# Fitting an antibody to a siderophore-binding protein

How does an antibody cover a patch of greasy helical side chains while satisfying the charges around it? That is the problem on this iron-siderophore ABC transporter substrate-binding protein from Bacillales, where leucines and alanines lie among aspartates, glutamates and basic residues. Every structure and binding effect described here comes from computation, not experiment.

Target: NTMRQEKVYEQLKAIAPTVFAEDLRGEWQTNFELYAKALNKASEGEELLAAYDKRIQDFKEKAGSKLDETVSVVRFMAGKTRVYHTNTFSGVIFEKIGIARNDMTKNAKDDFVDEITKERLPEADADRLFYFTYETGDGGANQTEQEWINDPLWKNLNVVKNGQAHKVDDAIWNTAGGILAANLMIDQLQEFYGIQ

Starting antibody Fv: VH: QVQLVQSGAEVKKPGASVKVSCRASGYTISTLGIHWVRQAPGQGLEWMGWSYPNILYTNYTQKFQGRVTLTTDTSINTAYMELSRLRPDDTAVYYCARDHPRRPTLSVMGPWGQGTLVTVSS VL: QSVLTQPPSASGSPGQSVTISCTGTSNDVVNLNFVSWYQHHPGKAPKLMIYEVSKRPSGVPDRFSGSKSGNTASLTVSGLQAEDEADYYCNSSDPGFTVVFGGGTKLTVL

Numbering is sequential along each chain. H: and L: mark the binder's heavy and light chains, and target residues have no prefix. Each mutant is compared with the parent, the best design so far.

## H:N54E, L:N33D and L:P95T

With N to E at position H:54, N to D at L:33 and P to T at L:95, predicted binding drops sharply. In the parent, H:N54 grazes R55, L:N33 grazes T133, N142 and K167, and L:P95 has no lasting contact. The mutant cannot be placed reliably, and these marginal contacts do not explain why.

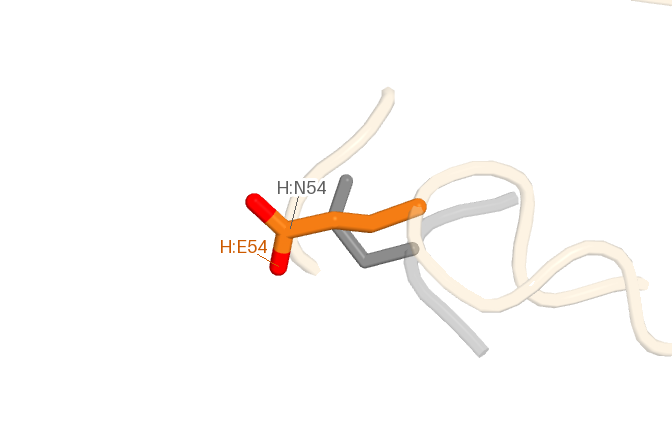
H:N54E laid onto the parent's pose, with the old side chain gray and the new one orange; target residues, blue in close-ups, are too distant to appear. Throughout, dashed lines are the polar contacts of just the one model drawn; a bond that most other predictions lack is treated as absent in the text.

## H:T58I and H:T105D

T to I at position H:58 and T to D at H:105 leave modelled binding flat. The isoleucine stays against E6 and adds a backbone hydrogen bond to K13, while the aspartate loosens threonine's contact with D169, perhaps through charge repulsion. The two effects may cancel, and the parent stays.

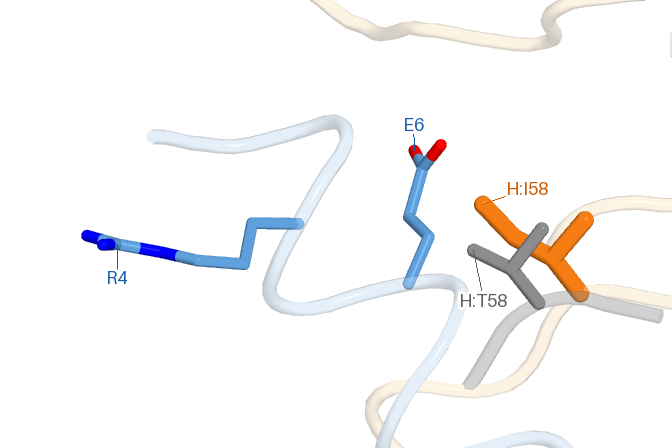
H:T58I with target R4 and E6.

## H:P104L and L:N33D

Given P to L at position H:104 and N to D at L:33, the complex is expected to be much more stable. The leucine, in CDR-H3, keeps proline's backbone hydrogen bond to Q188 and adds packing against Q188 and F192. The aspartate, in CDR-L1, turns a glancing contact with K167 into a salt bridge, despite lying near E145. Nonpolar burial and charge pairing could both contribute. This mutant becomes the parent.

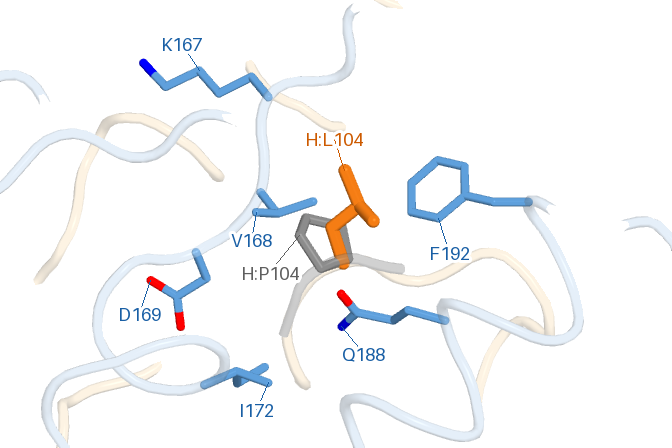
H:P104L with target K167, V168, D169, I172, Q188 and F192.

## H:Y52F and H:P101N

Carrying Y to F at position H:52 and P to N at H:101, the binder is predicted to bind far worse. Phenylalanine lacks the hydroxyl, and the hydrogen bond to D187 disappears along with close packing there. H:101 only skims E191 either way. I suspect the hydroxyl, although losing proline could also loosen CDR-H3.

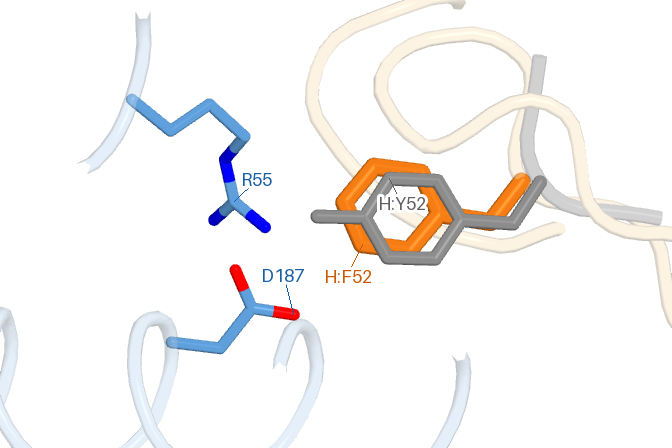
H:Y52F with target R55 and D187.

## H:W50L, H:L56D and H:Y57F

The mutant with W to L at position H:50, L to D at H:56 and Y to F at H:57 is far inferior in computed binding, with no trustworthy placement. In the parent, these CDR-H2 residues cover L180 and L184, Y9 and L48, and K13 and L180, respectively. Shrinking the tryptophan and putting a charge beside L48 probably spoil this largely nonpolar surface.

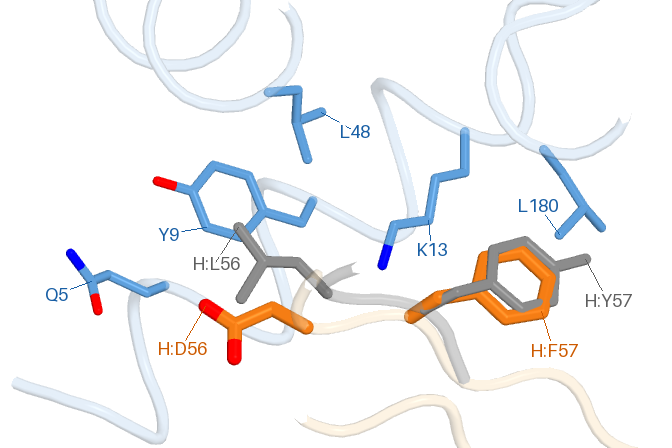
H:L56D and H:Y57F laid onto the parent's pose, with target Q5, Y9, K13, L48 and L180.

## H:Y57F, L:F34L and L:F97G

For Y to F at position H:57, F to L at L:34 and F to G at L:97, predicted binding is much weaker and the docking uncertain. The parent's L:F34 rests against V168 and D169, and L:F97 covers I172, A176, L180 and L184. Glycine would leave that hydrophobic patch bare, though the other substitutions may share the cost.

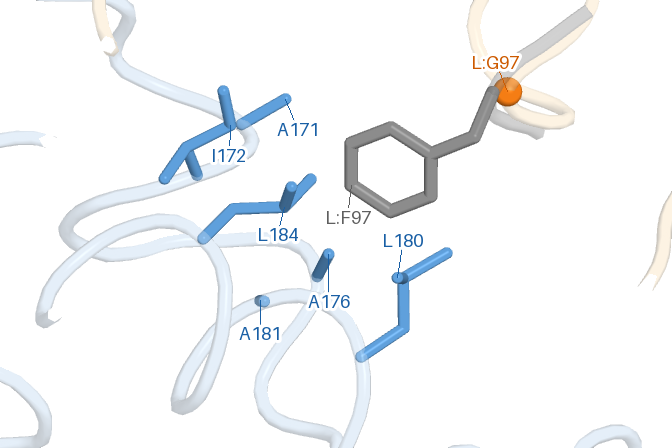
L:F97G laid onto the parent's pose, with target A171, I172, A176, L180, A181 and L184.

## H:R102I and H:R103K

Modelled binding falls steeply with R to I at position H:102 and R to K at H:103. Lysine preserves the salt bridge to D187 and adds a backbone hydrogen bond to Q188, but isoleucine loses arginine's contact with E191. Removing a positive charge beside this acidic stretch seems the likelier cause.

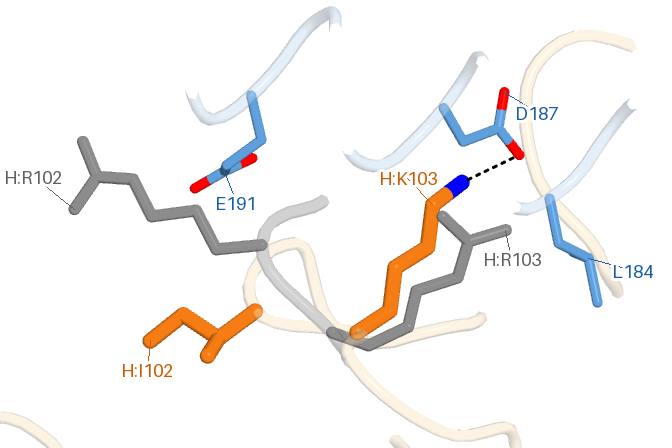
H:R103K and H:R102I with target L184, D187 and E191.

## H:L104Y and L:D33Y

L to Y at position H:104 and D to Y at L:33 put predicted binding far below the parent's. No dependable pose emerges. Tyrosine cannot form aspartate's salt bridge with K167, and a ring may be too large for leucine's place beside Q188 and F192.

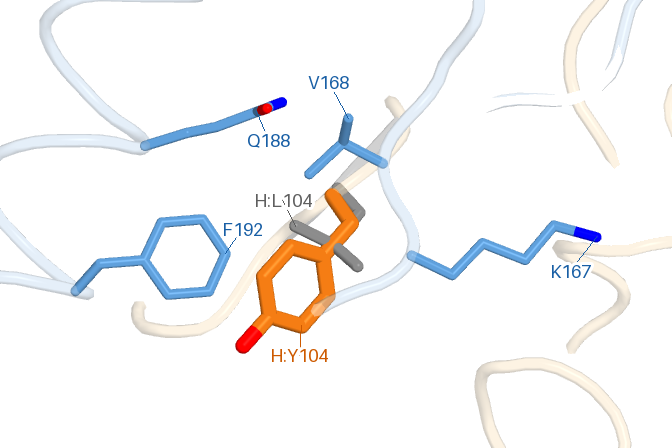
H:L104Y with target K167, V168, Q188 and F192.

## H:Y52D and L:F34P

With Y to D at position H:52 and F to P at L:34, the complex is expected to be much less stable, and its geometry is unresolved. Aspartate would face D187 with a like charge where tyrosine offers a hydrogen bond. Proline removes the ring lying against V168 and D169 and may distort CDR-L1.

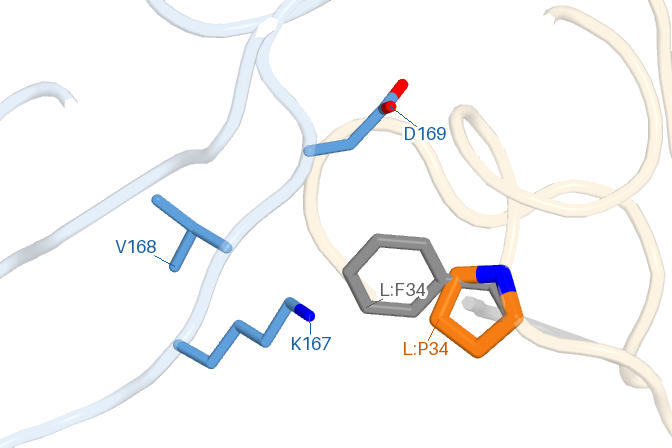
L:F34P laid onto the parent's pose, with target K167, V168 and D169.

## H:L104P and L:F97W

Carrying L to P at position H:104 and F to W at L:97, the binder does far worse in predicted binding. The restored proline keeps the backbone bond to Q188 but gives up packing against Q188 and F192. Tryptophan retains phenylalanine's partners and also reaches A171, yet this does not compensate. That suggests the leucine matters, unless the larger ring itself crowds the patch.

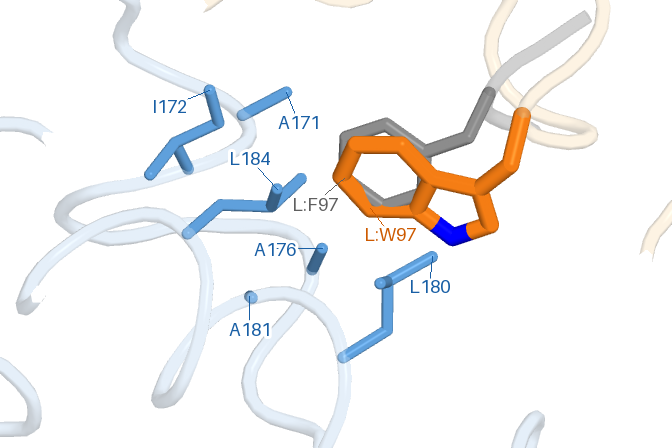
L:F97W with target A171, I172, A176, L180, A181 and L184.

## H:L56F and H:Y57H

The mutant with L to F at position H:56 and Y to H at H:57 is inferior in computed binding. The new rings still meet L48 and L180, respectively, but H:56 loses Y9 and both positions lose K13. A thinner contact along this edge plausibly explains the decline.

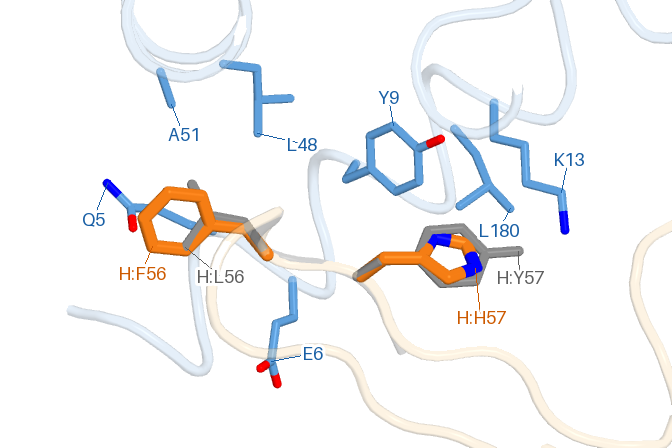
H:L56F and H:Y57H with target Q5, E6, Y9, K13, L48, A51 and L180.

## H:T58W, H:L104F and L:F34I

For T to W at position H:58, L to F at H:104 and F to I at L:34, modelled binding is much weaker, without a credible pose. The parent's H:T58 only brushes E10 and K13. Tryptophan adds bulk there, a ring again replaces the leucine beside F192, and a branched side chain replaces the ring against V168. Any of these could upset the fit.

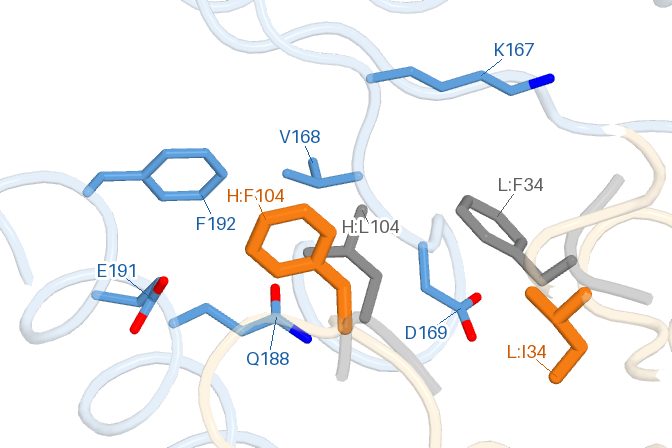
H:L104F and L:F34I with target K167, V168, D169, Q188, E191 and F192.

## H:Y52K, L:F34Q and L:F97I

Predicted binding plunges with Y to K at position H:52, F to Q at L:34 and F to I at L:97. Lysine could in principle pair with D187, but the model finds no convincing arrangement. The aromatic contacts with D187, V168 and the L180 patch are all replaced together, so the blame cannot be divided.

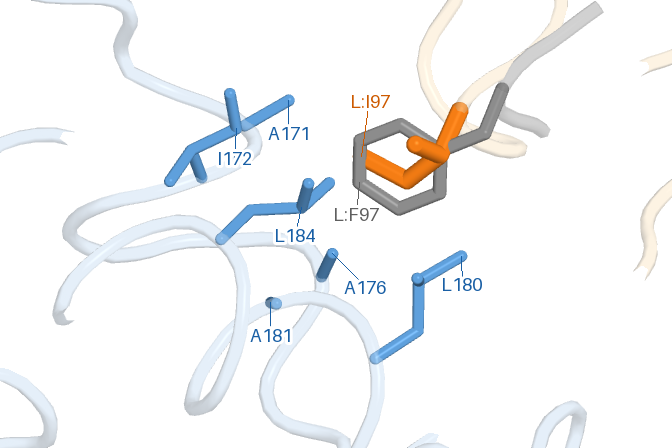
L:F97I with target A171, I172, A176, L180, A181 and L184.

## H:D99Q, H:R103G and L:F97L

D to Q at position H:99, R to G at H:103 and F to L at L:97 raise modelled binding above the parent's. H:99 has no persistent target contact before or after, and glycine gives up the salt bridge to D187. Leucine keeps A176 and L180, trading I172 and L184 for A181.

The contacts do not readily explain the gain. Leucine may seat better among the alanines, or the heavy-chain substitutions may relax CDR-H3. This mutant becomes the parent.

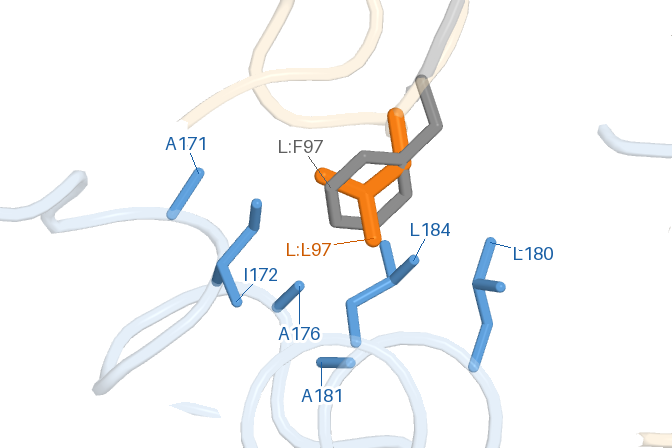
L:F97L with target A171, I172, A176, L180, A181 and L184.

## H:L56A and H:P101F

With L to A at position H:56 and P to F at H:101, the complex is expected to be less stable. Leucine lies against E47 and L48 in this parent, whereas alanine meets only Q5. H:101 remains at the fringe of E191, so the lost leucine packing is the more apparent cause.

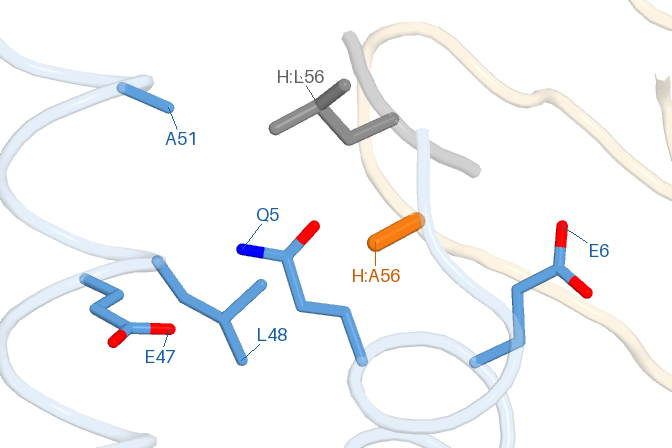
H:L56A with target Q5, E6, E47, L48 and A51.

## H:L32Y and L:P95T

Carrying L to Y at position H:32 and P to T at L:95, the binder is predicted to bind like the parent, which is retained. Tyrosine gains only a faint contact with Q196, and threonine, like proline, skims A171 and A176. Both positions appear peripheral.

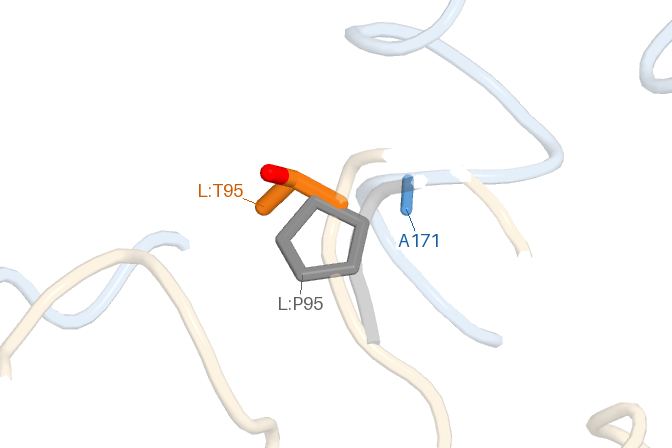
L:P95T with target A171.

## What the target wants

The best design carries H:D99Q, H:R103G, H:P104L, L:N33D and L:F97L. It has a confidently modelled interface and far better predicted binding than the start.

Final Fv: VH: QVQLVQSGAEVKKPGASVKVSCRASGYTISTLGIHWVRQAPGQGLEWMGWSYPNILYTNYTQKFQGRVTLTTDTSINTAYMELSRLRPDDTAVYYCARQHPRGLTLSVMGPWGQGTLVTVSS VL: QSVLTQPPSASGSPGQSVTISCTGTSNDVVNLDFVSWYQHHPGKAPKLMIYEVSKRPSGVPDRFSGSKSGNTASLTVSGLQAEDEADYYCNSSDPGLTVVFGGGTKLTVL

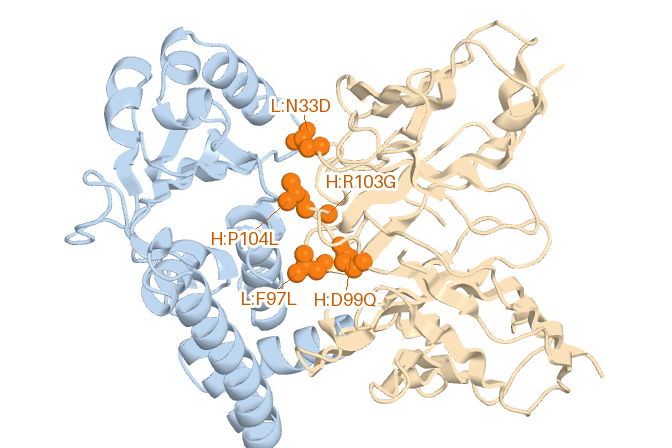
The final complex, target pale blue and binder pale orange, with side chains that differ from the start as orange spheres.

The predictions favor nonpolar cover for the helix bearing L180 and L184, supplied by H:W50, H:Y57, H:L106 and L:L97. Around it, they favor leucine at H:104 against Q188 and F192, leucine at H:56 against L48, and phenylalanine at L:34 against V168. H:I55, never varied, lies against R55 and N183.

The favored polar partners are a tyrosine hydroxyl at H:52 for D187 and a carboxylate at L:33 for K167, with L:N31 hydrogen bonding to D169. The H:103 salt bridge appears dispensable. Arginine at H:102 seems worth keeping, although it makes no firm contact in the final model.

The predictions argue against rings or proline at H:104, replacing H:Y52, H:L56 or L:F34, and stripping the side chain from L:97. Because every mutant combines substitutions, each of these single-position preferences remains an inference.